Mutations in a designed minibinder against a Desulfitibacter lipoyl-binding domain-containing protein

Target sequence: MKKLLRITIEGKTYEVEVEEIGVEGAKSAEISKTAPVPTTAPQIAQTPKETPKVAAEGEIVPAPIPGKVLSIKVKSGDTVAAGQVILILEAMKMENEITAPVDGQIKEILVSEGQSVNSGETLLIIG

Starting binder, 80 residues: SSYYVIDIDVDEIVRRNPAYRNYKRFIKYFLENGAEEEEGRAQLESLRLMIERAKTEERREHARLLYLAVEAIVRRRAPN

The site had two parts. Along the target's N-terminal strands, binder strand 1 paired with target Lys2 to Thr8, and helix 4 lay against target Leu5, Ile7 and Val16. Binder helices 2 and 3 reached a second surface around target Pro64, Ile65, Met92 and Asn96. All structures and outcomes described here were computed from models of the interface, and none was measured. Each variant was made from, and compared with, the best design up to that point, called the baseline.

1. D7E/P79N left predicted affinity about the same, and the starting design remained the baseline. In strand 1, Glu7 preserved the salt bridge that Asp7 had made with target Arg6, although the accompanying packing was lost. Position 79, in helix 4, had no stable contact with the target as either residue.

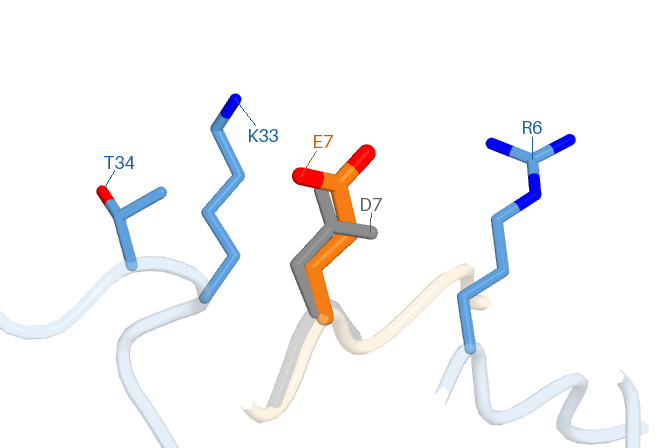
D7E near target Arg6, Lys33 and Thr34, with the old binder overlaid on the new pose, the old side chain gray, the new one orange and target residues blue. Only one of the repeated predictions is pictured each time, with dashes for its possible hydrogen bonds; the discussion ignores those that don't recur across predictions.

2. Q43M/T56S/P79N gave much higher predicted affinity and became the baseline. In helix 3, Gln43 had hydrogen-bonded to the backbone of target Pro64, whereas Met43 packed against target Ile65. The pose shifted, and binder Asn22 exchanged its hydrogen bond to target Glu97 for bonds to Thr99. Positions 56 and 79 made no lasting contact, so the likeliest explanation was that a flexible, nonpolar side chain suited the hydrophobic surface at target Ile65.

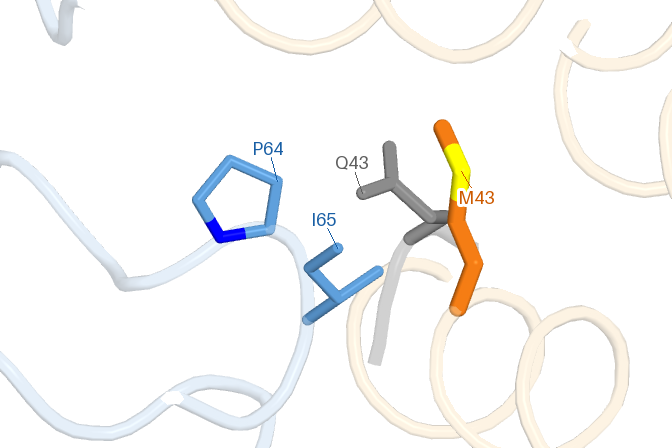
Q43M beside target Pro64 and Ile65.

3. I6V/E58R made little difference to predicted affinity and was not retained. Val6 kept the backbone hydrogen bonds of Ile6 to target Leu4 and Arg6, and also packed against target Lys3. The charge reversal at position 58, in helix 4, involved no persistent target contact.

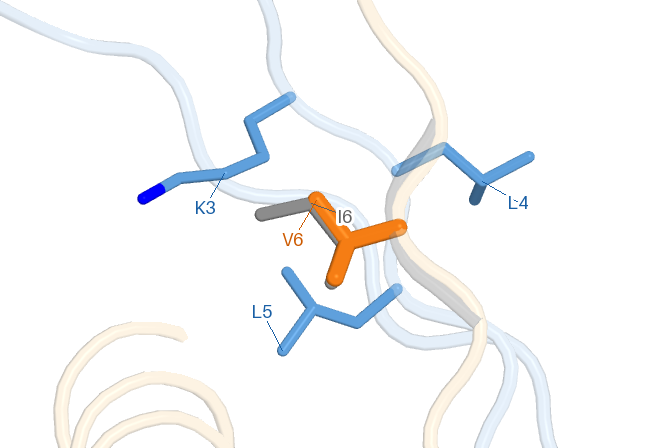
I6V alongside target Lys3, Leu4 and Leu5.

4. S2H/I6R was a comparable predicted binder, so the baseline stood. Near the binder's N-terminus, Ser2 had rested against target Met1, while His2 only grazed target Met1 and Lys2. Binder Arg6 maintained the strand pairing, which uses main-chain atoms and thus probably depended little on the side chain at this position.

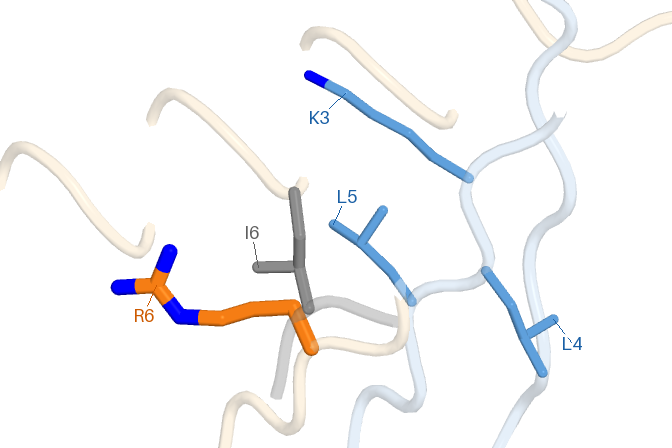
I6R alongside target Lys3, Leu4 and Leu5.

5. I6V/E39D had no clear effect on predicted affinity and was set aside. Val6 again preserved the strand pairing, and in helix 3 the shorter Asp39 lay against target Met92 as Glu39 had. A few contacts elsewhere, including that of binder Ser46 with target Ser119, disappeared without evident cost.

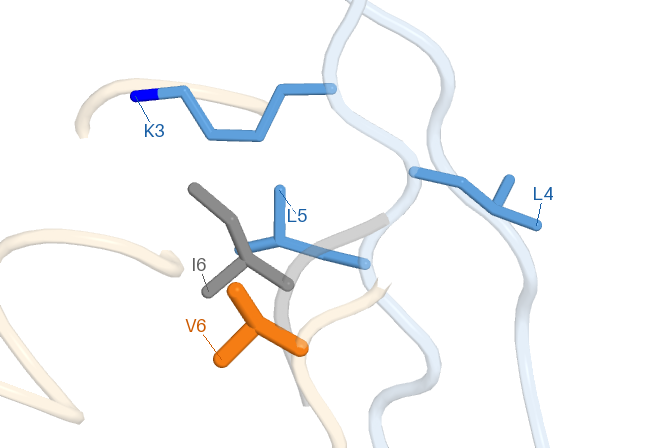
I6V with target Lys3, Leu4 and Leu5.

6. With I6V/D7E/E58R, predicted affinity was essentially unchanged, as was the baseline. Val6 held the backbone bonds and packed against target Lys3, Glu7 kept the salt bridge to target Arg6, and Arg58 found no partner. Both strand mutations conserved the chemistry of the original residue.

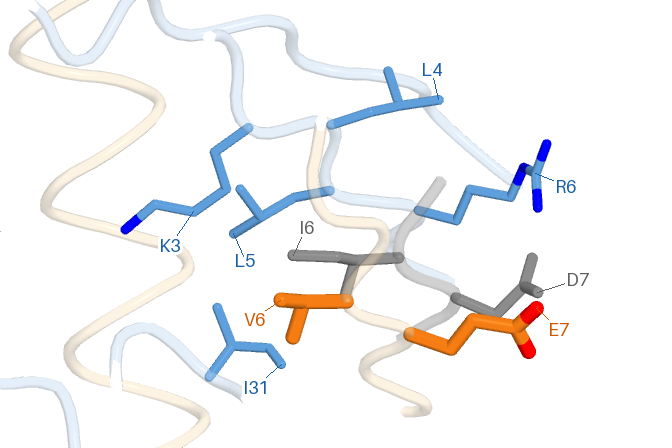
I6V/D7E with target Lys3, Leu4, Leu5, Arg6 and Ile31.

7. A42V/S46D was a far poorer predicted binder and was discarded. In helix 3, Ala42 had packed against target Pro66 and made a backbone hydrogen bond to target Ser119, but Val42 merely brushed Ser119. Ser46 had hydrogen-bonded to the backbone of target Ala63 and fitted against target Pro64 and Ser119, while Asp46 made no stable contact. This face of the helix seemed to leave little room for branching or charge, although the two mutations were not separated.

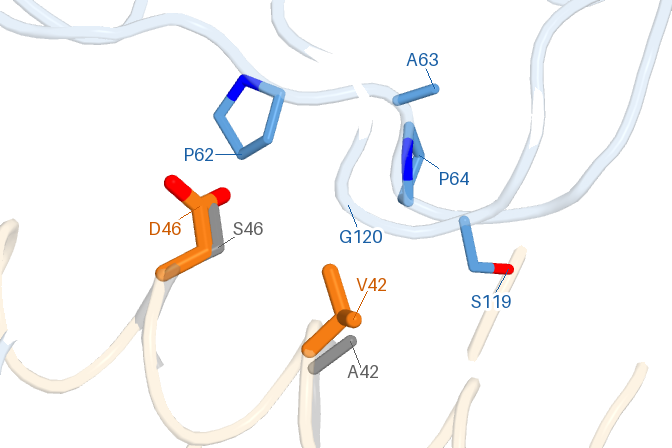
A42V/S46D near target Pro62, Ala63, Pro64, Ser119 and Gly120, with the old binder overlaid on the new pose.

8. Y3E/D11H/K28R lowered predicted affinity and was not kept. In strand 1, Tyr3 had covered target Lys2 and Leu4 and hydrogen-bonded to target Glu17, whereas Glu3 scarcely reached Lys2. In helix 1, His11 lost the packing of Asp11 against target Ile9 and its hydrogen bonds to the target backbone at Glu10 and Gly11. Arg28, in helix 2, retained the salt bridge to target Glu10, making the other two mutations the more plausible causes.

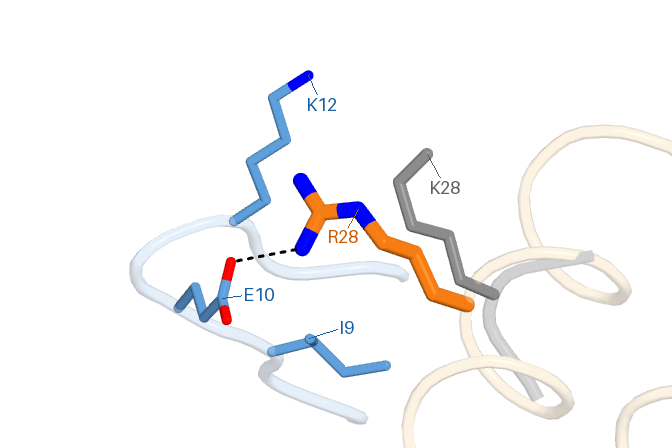
K28R near target Ile9, Glu10 and Lys12.

9. D7E/A72G was expected to leave affinity much as it was, and the baseline was retained. Glu7 preserved the contacts with target Arg6. In helix 4, removing the methyl group of Ala72 reduced its packing against target Leu5 and Val16 to a light touch. New packing of binder Ile6 and Leu68 against target Leu5 may have compensated.

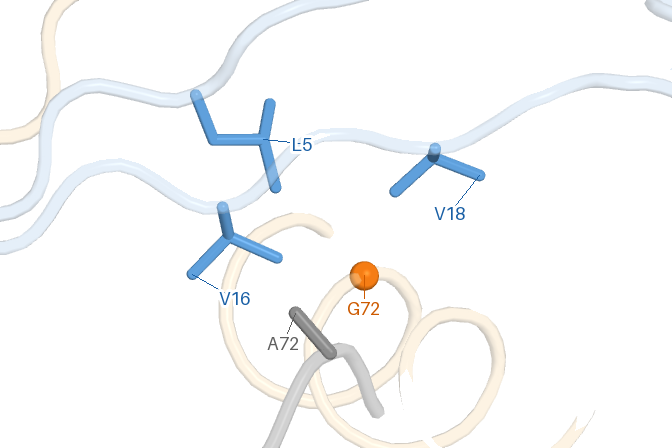
A72G facing target Leu5, Val16 and Val18.

10. P18H/N22D/I73L was expected to reduce affinity and was dropped. In helix 2, Asp22 still packed against target Ile98 but lost the hydrogen bonds of Asn22 to target Thr99, perhaps because a carboxylate cannot donate them as an amide can. In the preceding loop, His18 lay against target Ala82 where Pro18 had grazed target Pro101, and Leu73, like Ile73, hardly met target Val16. Binder Leu31 and Glu32 also lost contacts, so the cause was not confined to an obvious single site.

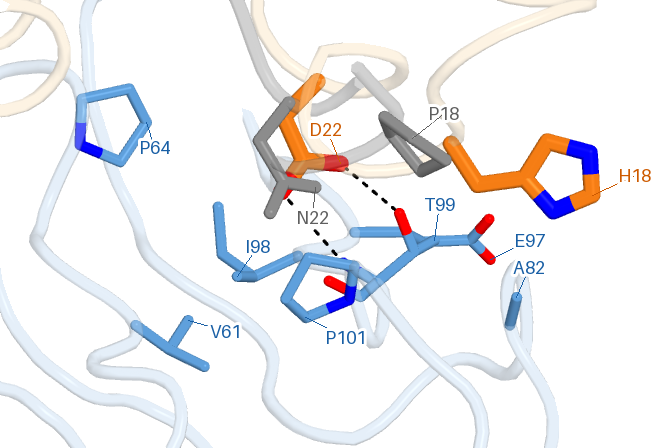
P18H/N22D near target Ala82, Glu97, Ile98, Thr99 and Pro101.

11. Predicted affinity was lower for Y3N/F26Q, which was rejected. Asn3 lost most of the contacts of Tyr3, as Glu3 had. In helix 2, Phe26 had spanned target Pro64, Ile65, Met92 and Asn96, while Gln26 packed only against Ile65 and hydrogen-bonded to Asn96. That bond apparently did not make up for the loss of aromatic surface at one or both positions.

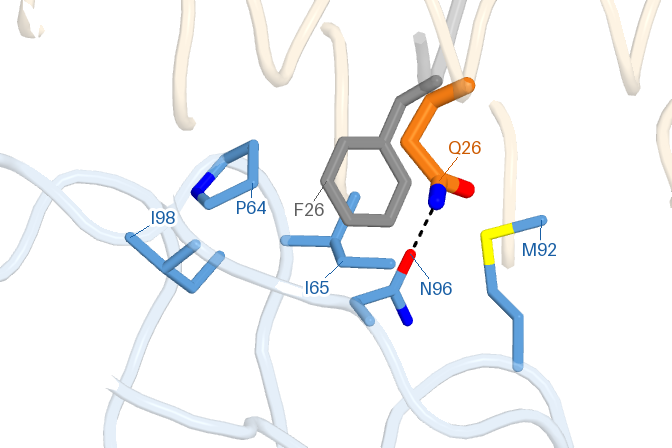
F26Q among target Pro64, Ile65, Met92, Asn96 and Ile98.

12. Y29L/L31F/R59M was about equal to the baseline as a predicted binder and did not replace it. In helix 2, Phe31 covered target Ile7, Ile9 and Tyr14 just as Leu31 had. Leu29 loosened the contact of Tyr29 with target Met92 and Met94, and Met59, in helix 4, gave up the salt bridge of Arg59 to target Glu59. These losses were either minor or offset by added packing along strand 1.

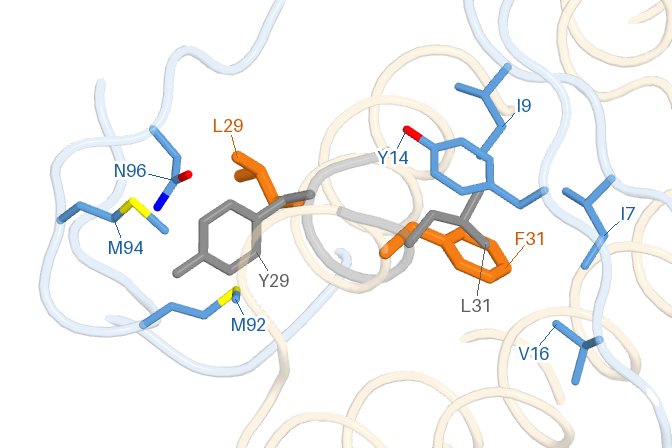
Y29L/L31F near target Ile7, Ile9, Tyr14, Met92 and Met94.

13. I6V/A19V raised predicted affinity and became the baseline. Val6 kept the same backbone bonds. In the loop before helix 2, Ala19 had lightly touched target Glu59 and Pro101, and the larger Val19 also reached target Ile60 and Pro62, though still loosely. Binder Pro18 settled against target Pro101, and binder Arg25 gained a salt bridge to target Glu97. Since I6V had appeared only in neutral variants before, the extra nonpolar bulk at position 19 was the more probable source of the gain.

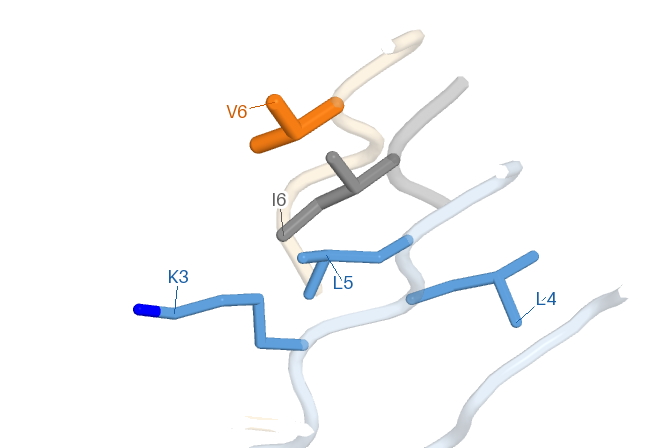
I6V next to target Lys3, Leu4 and Leu5.

14. D7E/V19A/M43L was a poorer predicted binder and was not carried forward. Glu7 maintained the salt bridge, but Ala19 no longer reached target Ile60 or Pro62, and binder Tyr23 also left Pro62. Leu43 packed against target Pro64 as well as Ile65. The result fitted a preference for valine at position 19, although a cost from Leu43 could not be excluded.

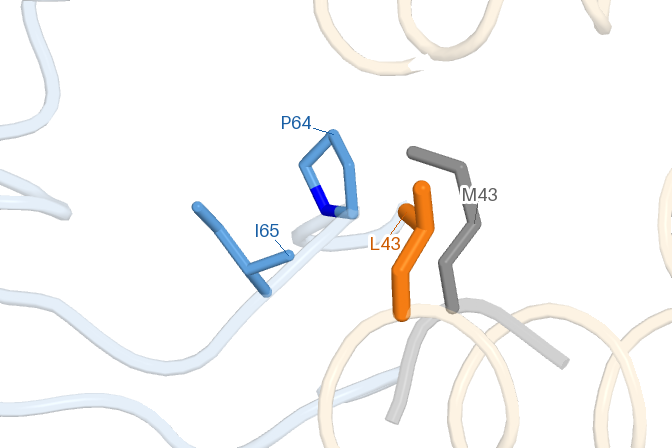
M43L beside target Pro64 and Ile65.

15. D7W/L31W was expected to reduce affinity, and the baseline was kept. Trp7 packed against target Arg6 but could not form the salt bridge made by aspartate or glutamate. Trp31 stayed on target Tyr14 but moved from target Ile7 and Ile9 toward Val16. The pose shifted, and binder Glu32 lost its contacts with target Tyr14. Tryptophan may have been too large for a space that accepted leucine and phenylalanine.

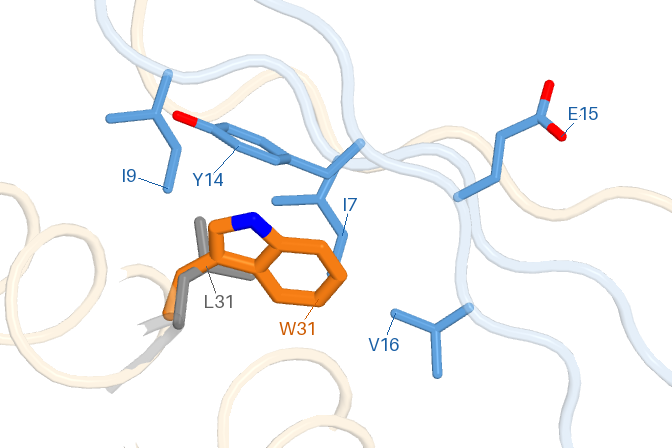
L31W near target Ile7, Ile9, Tyr14, Glu15 and Val16.

16. M43Q/R48Q gave much lower predicted affinity and was discarded. The packing of Met43 against target Ile65 gave way to glancing contacts of Gln43 with target Pro64, Ile65 and Ser119. Position 48, also in helix 3, had no stable target contact before or after. This mirrored variant 2 and strengthened the inference that position 43 favored methionine over a polar side chain of similar size.

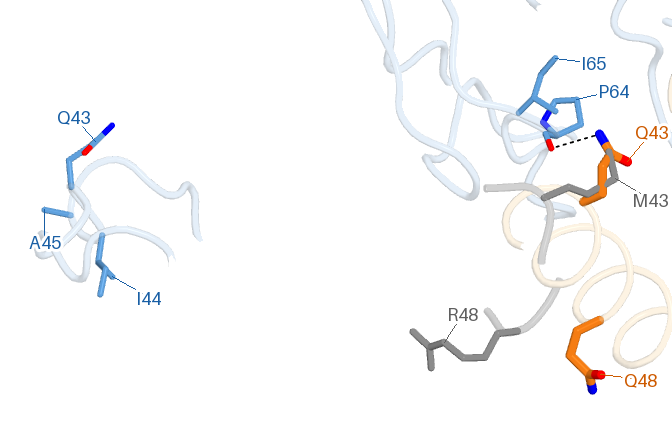
M43Q/R48Q with the target's own Gln43, Ile44, Ala45, Pro64 and Ile65.

17. Predicted affinity fell with F26Y/R48L, which was not retained. Tyr26 kept all the packing of Phe26 and added a hydrogen bond to target Asn96, while Leu48 made no lasting contact. These contacts did not explain the decline. Burying a hydroxyl may have been costly, or Arg48 may have mattered indirectly.

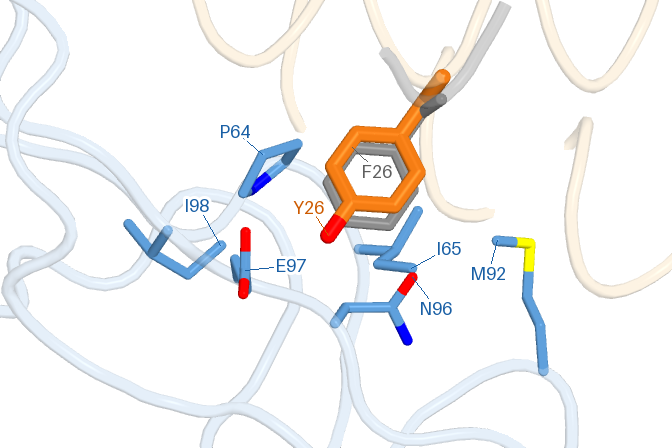
F26Y among target Pro64, Ile65, Met92, Asn96 and Ile98.

18. E39D/L68E was expected to enhance affinity and became the baseline. Asp39 remained against target Met92. In helix 4, Leu68 had only skimmed target Leu5, whereas Glu68 formed a salt bridge with target Lys3. Binder Val19 also packed against target Ile60, although binder Arg75 came close to the like charge of target Lys3. Because E39D had been part of neutral variant 5, the new ion pair was the likelier contributor.

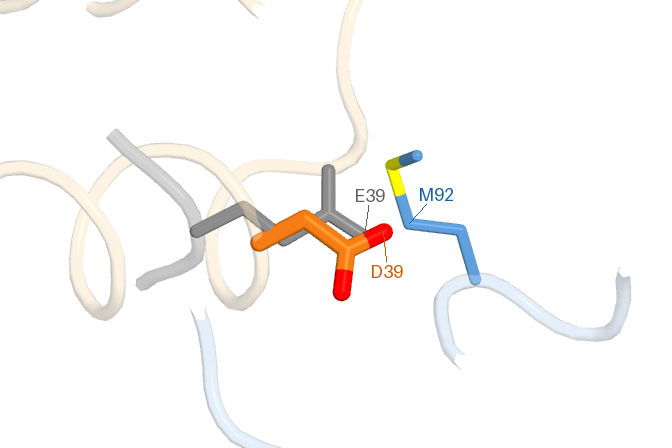
E39D beside target Met92.

19. A42G/E45R/E58R was a poorer predicted binder, and the baseline stayed in place. Gly42 kept the backbone hydrogen bond to target Ser119 but lost the packing of Ala42 against target Pro66. Arg45, also in helix 3, lay against target Ser119 as Glu45 had, and Arg58 again made no stable contact. The missing methyl group or the greater flexibility of glycine could have accounted for the loss, as could the charge reversal at position 45.

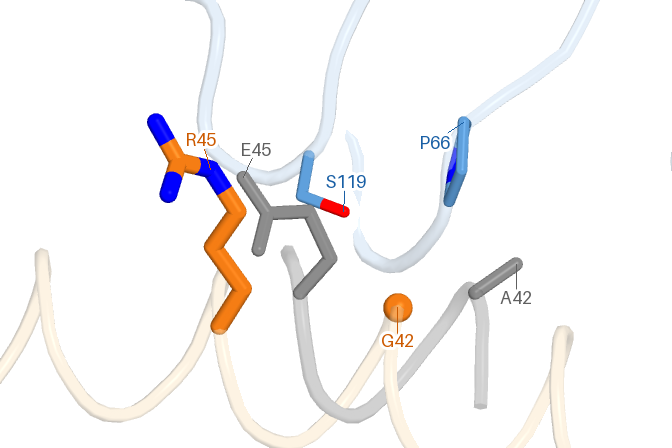
A42G/E45R near target Pro66 and Ser119.

The best design overall was variant 18, which carried I6V/A19V/E39D/Q43M/T56S/L68E/P79N. It was a far better predicted binder than the starting design, and its interface was modelled with confidence.

Final binder: SSYYVVDIDVDEIVRRNPVYRNYKRFIKYFLENGAEEEDGRAMLESLRLMIERAKSEERREHARLLYEAVEAIVRRRANN

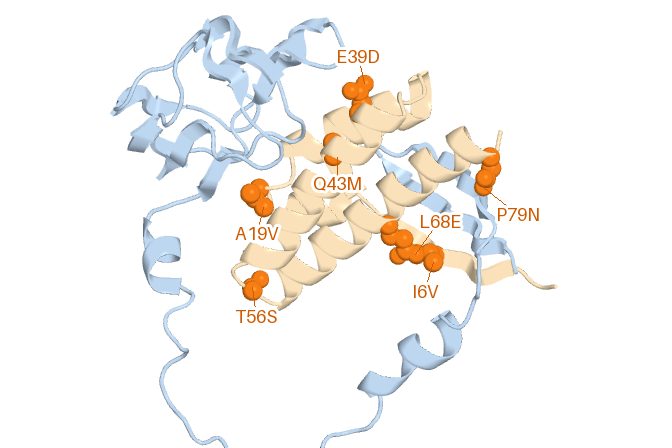
The final complex, with the target in pale blue, the binder in pale orange and side chains that differ from the start as orange spheres.

Overall, the predictions favored a binder that paired with the target's first strand while fitting closely around target Pro64, Ile65 and Pro66, although every positional preference was inferred from combined mutations. The best-supported choice was methionine at binder position 43, against target Ile65. Nearby, the predictions favored alanine at 42, serine at 46 and phenylalanine at 26. They also favored valine at 19, against target Ile60 and Pro62, and asparagine at 22, bonded to target Thr99.

On the strand side, the preferred binder residues were tyrosine at 3, aspartate at 11, leucine or phenylalanine at 31, an acidic residue at 7 opposite target Arg6, and glutamate at 68 opposite target Lys3. Position 6, which bonded through its backbone, tolerated varied side chains. The predictions argued against glutamine at 43, valine or glycine at 42, aspartate at 22 or 46, polar groups at 26, loss of the ring at 3, and tryptophan at 7 or 31.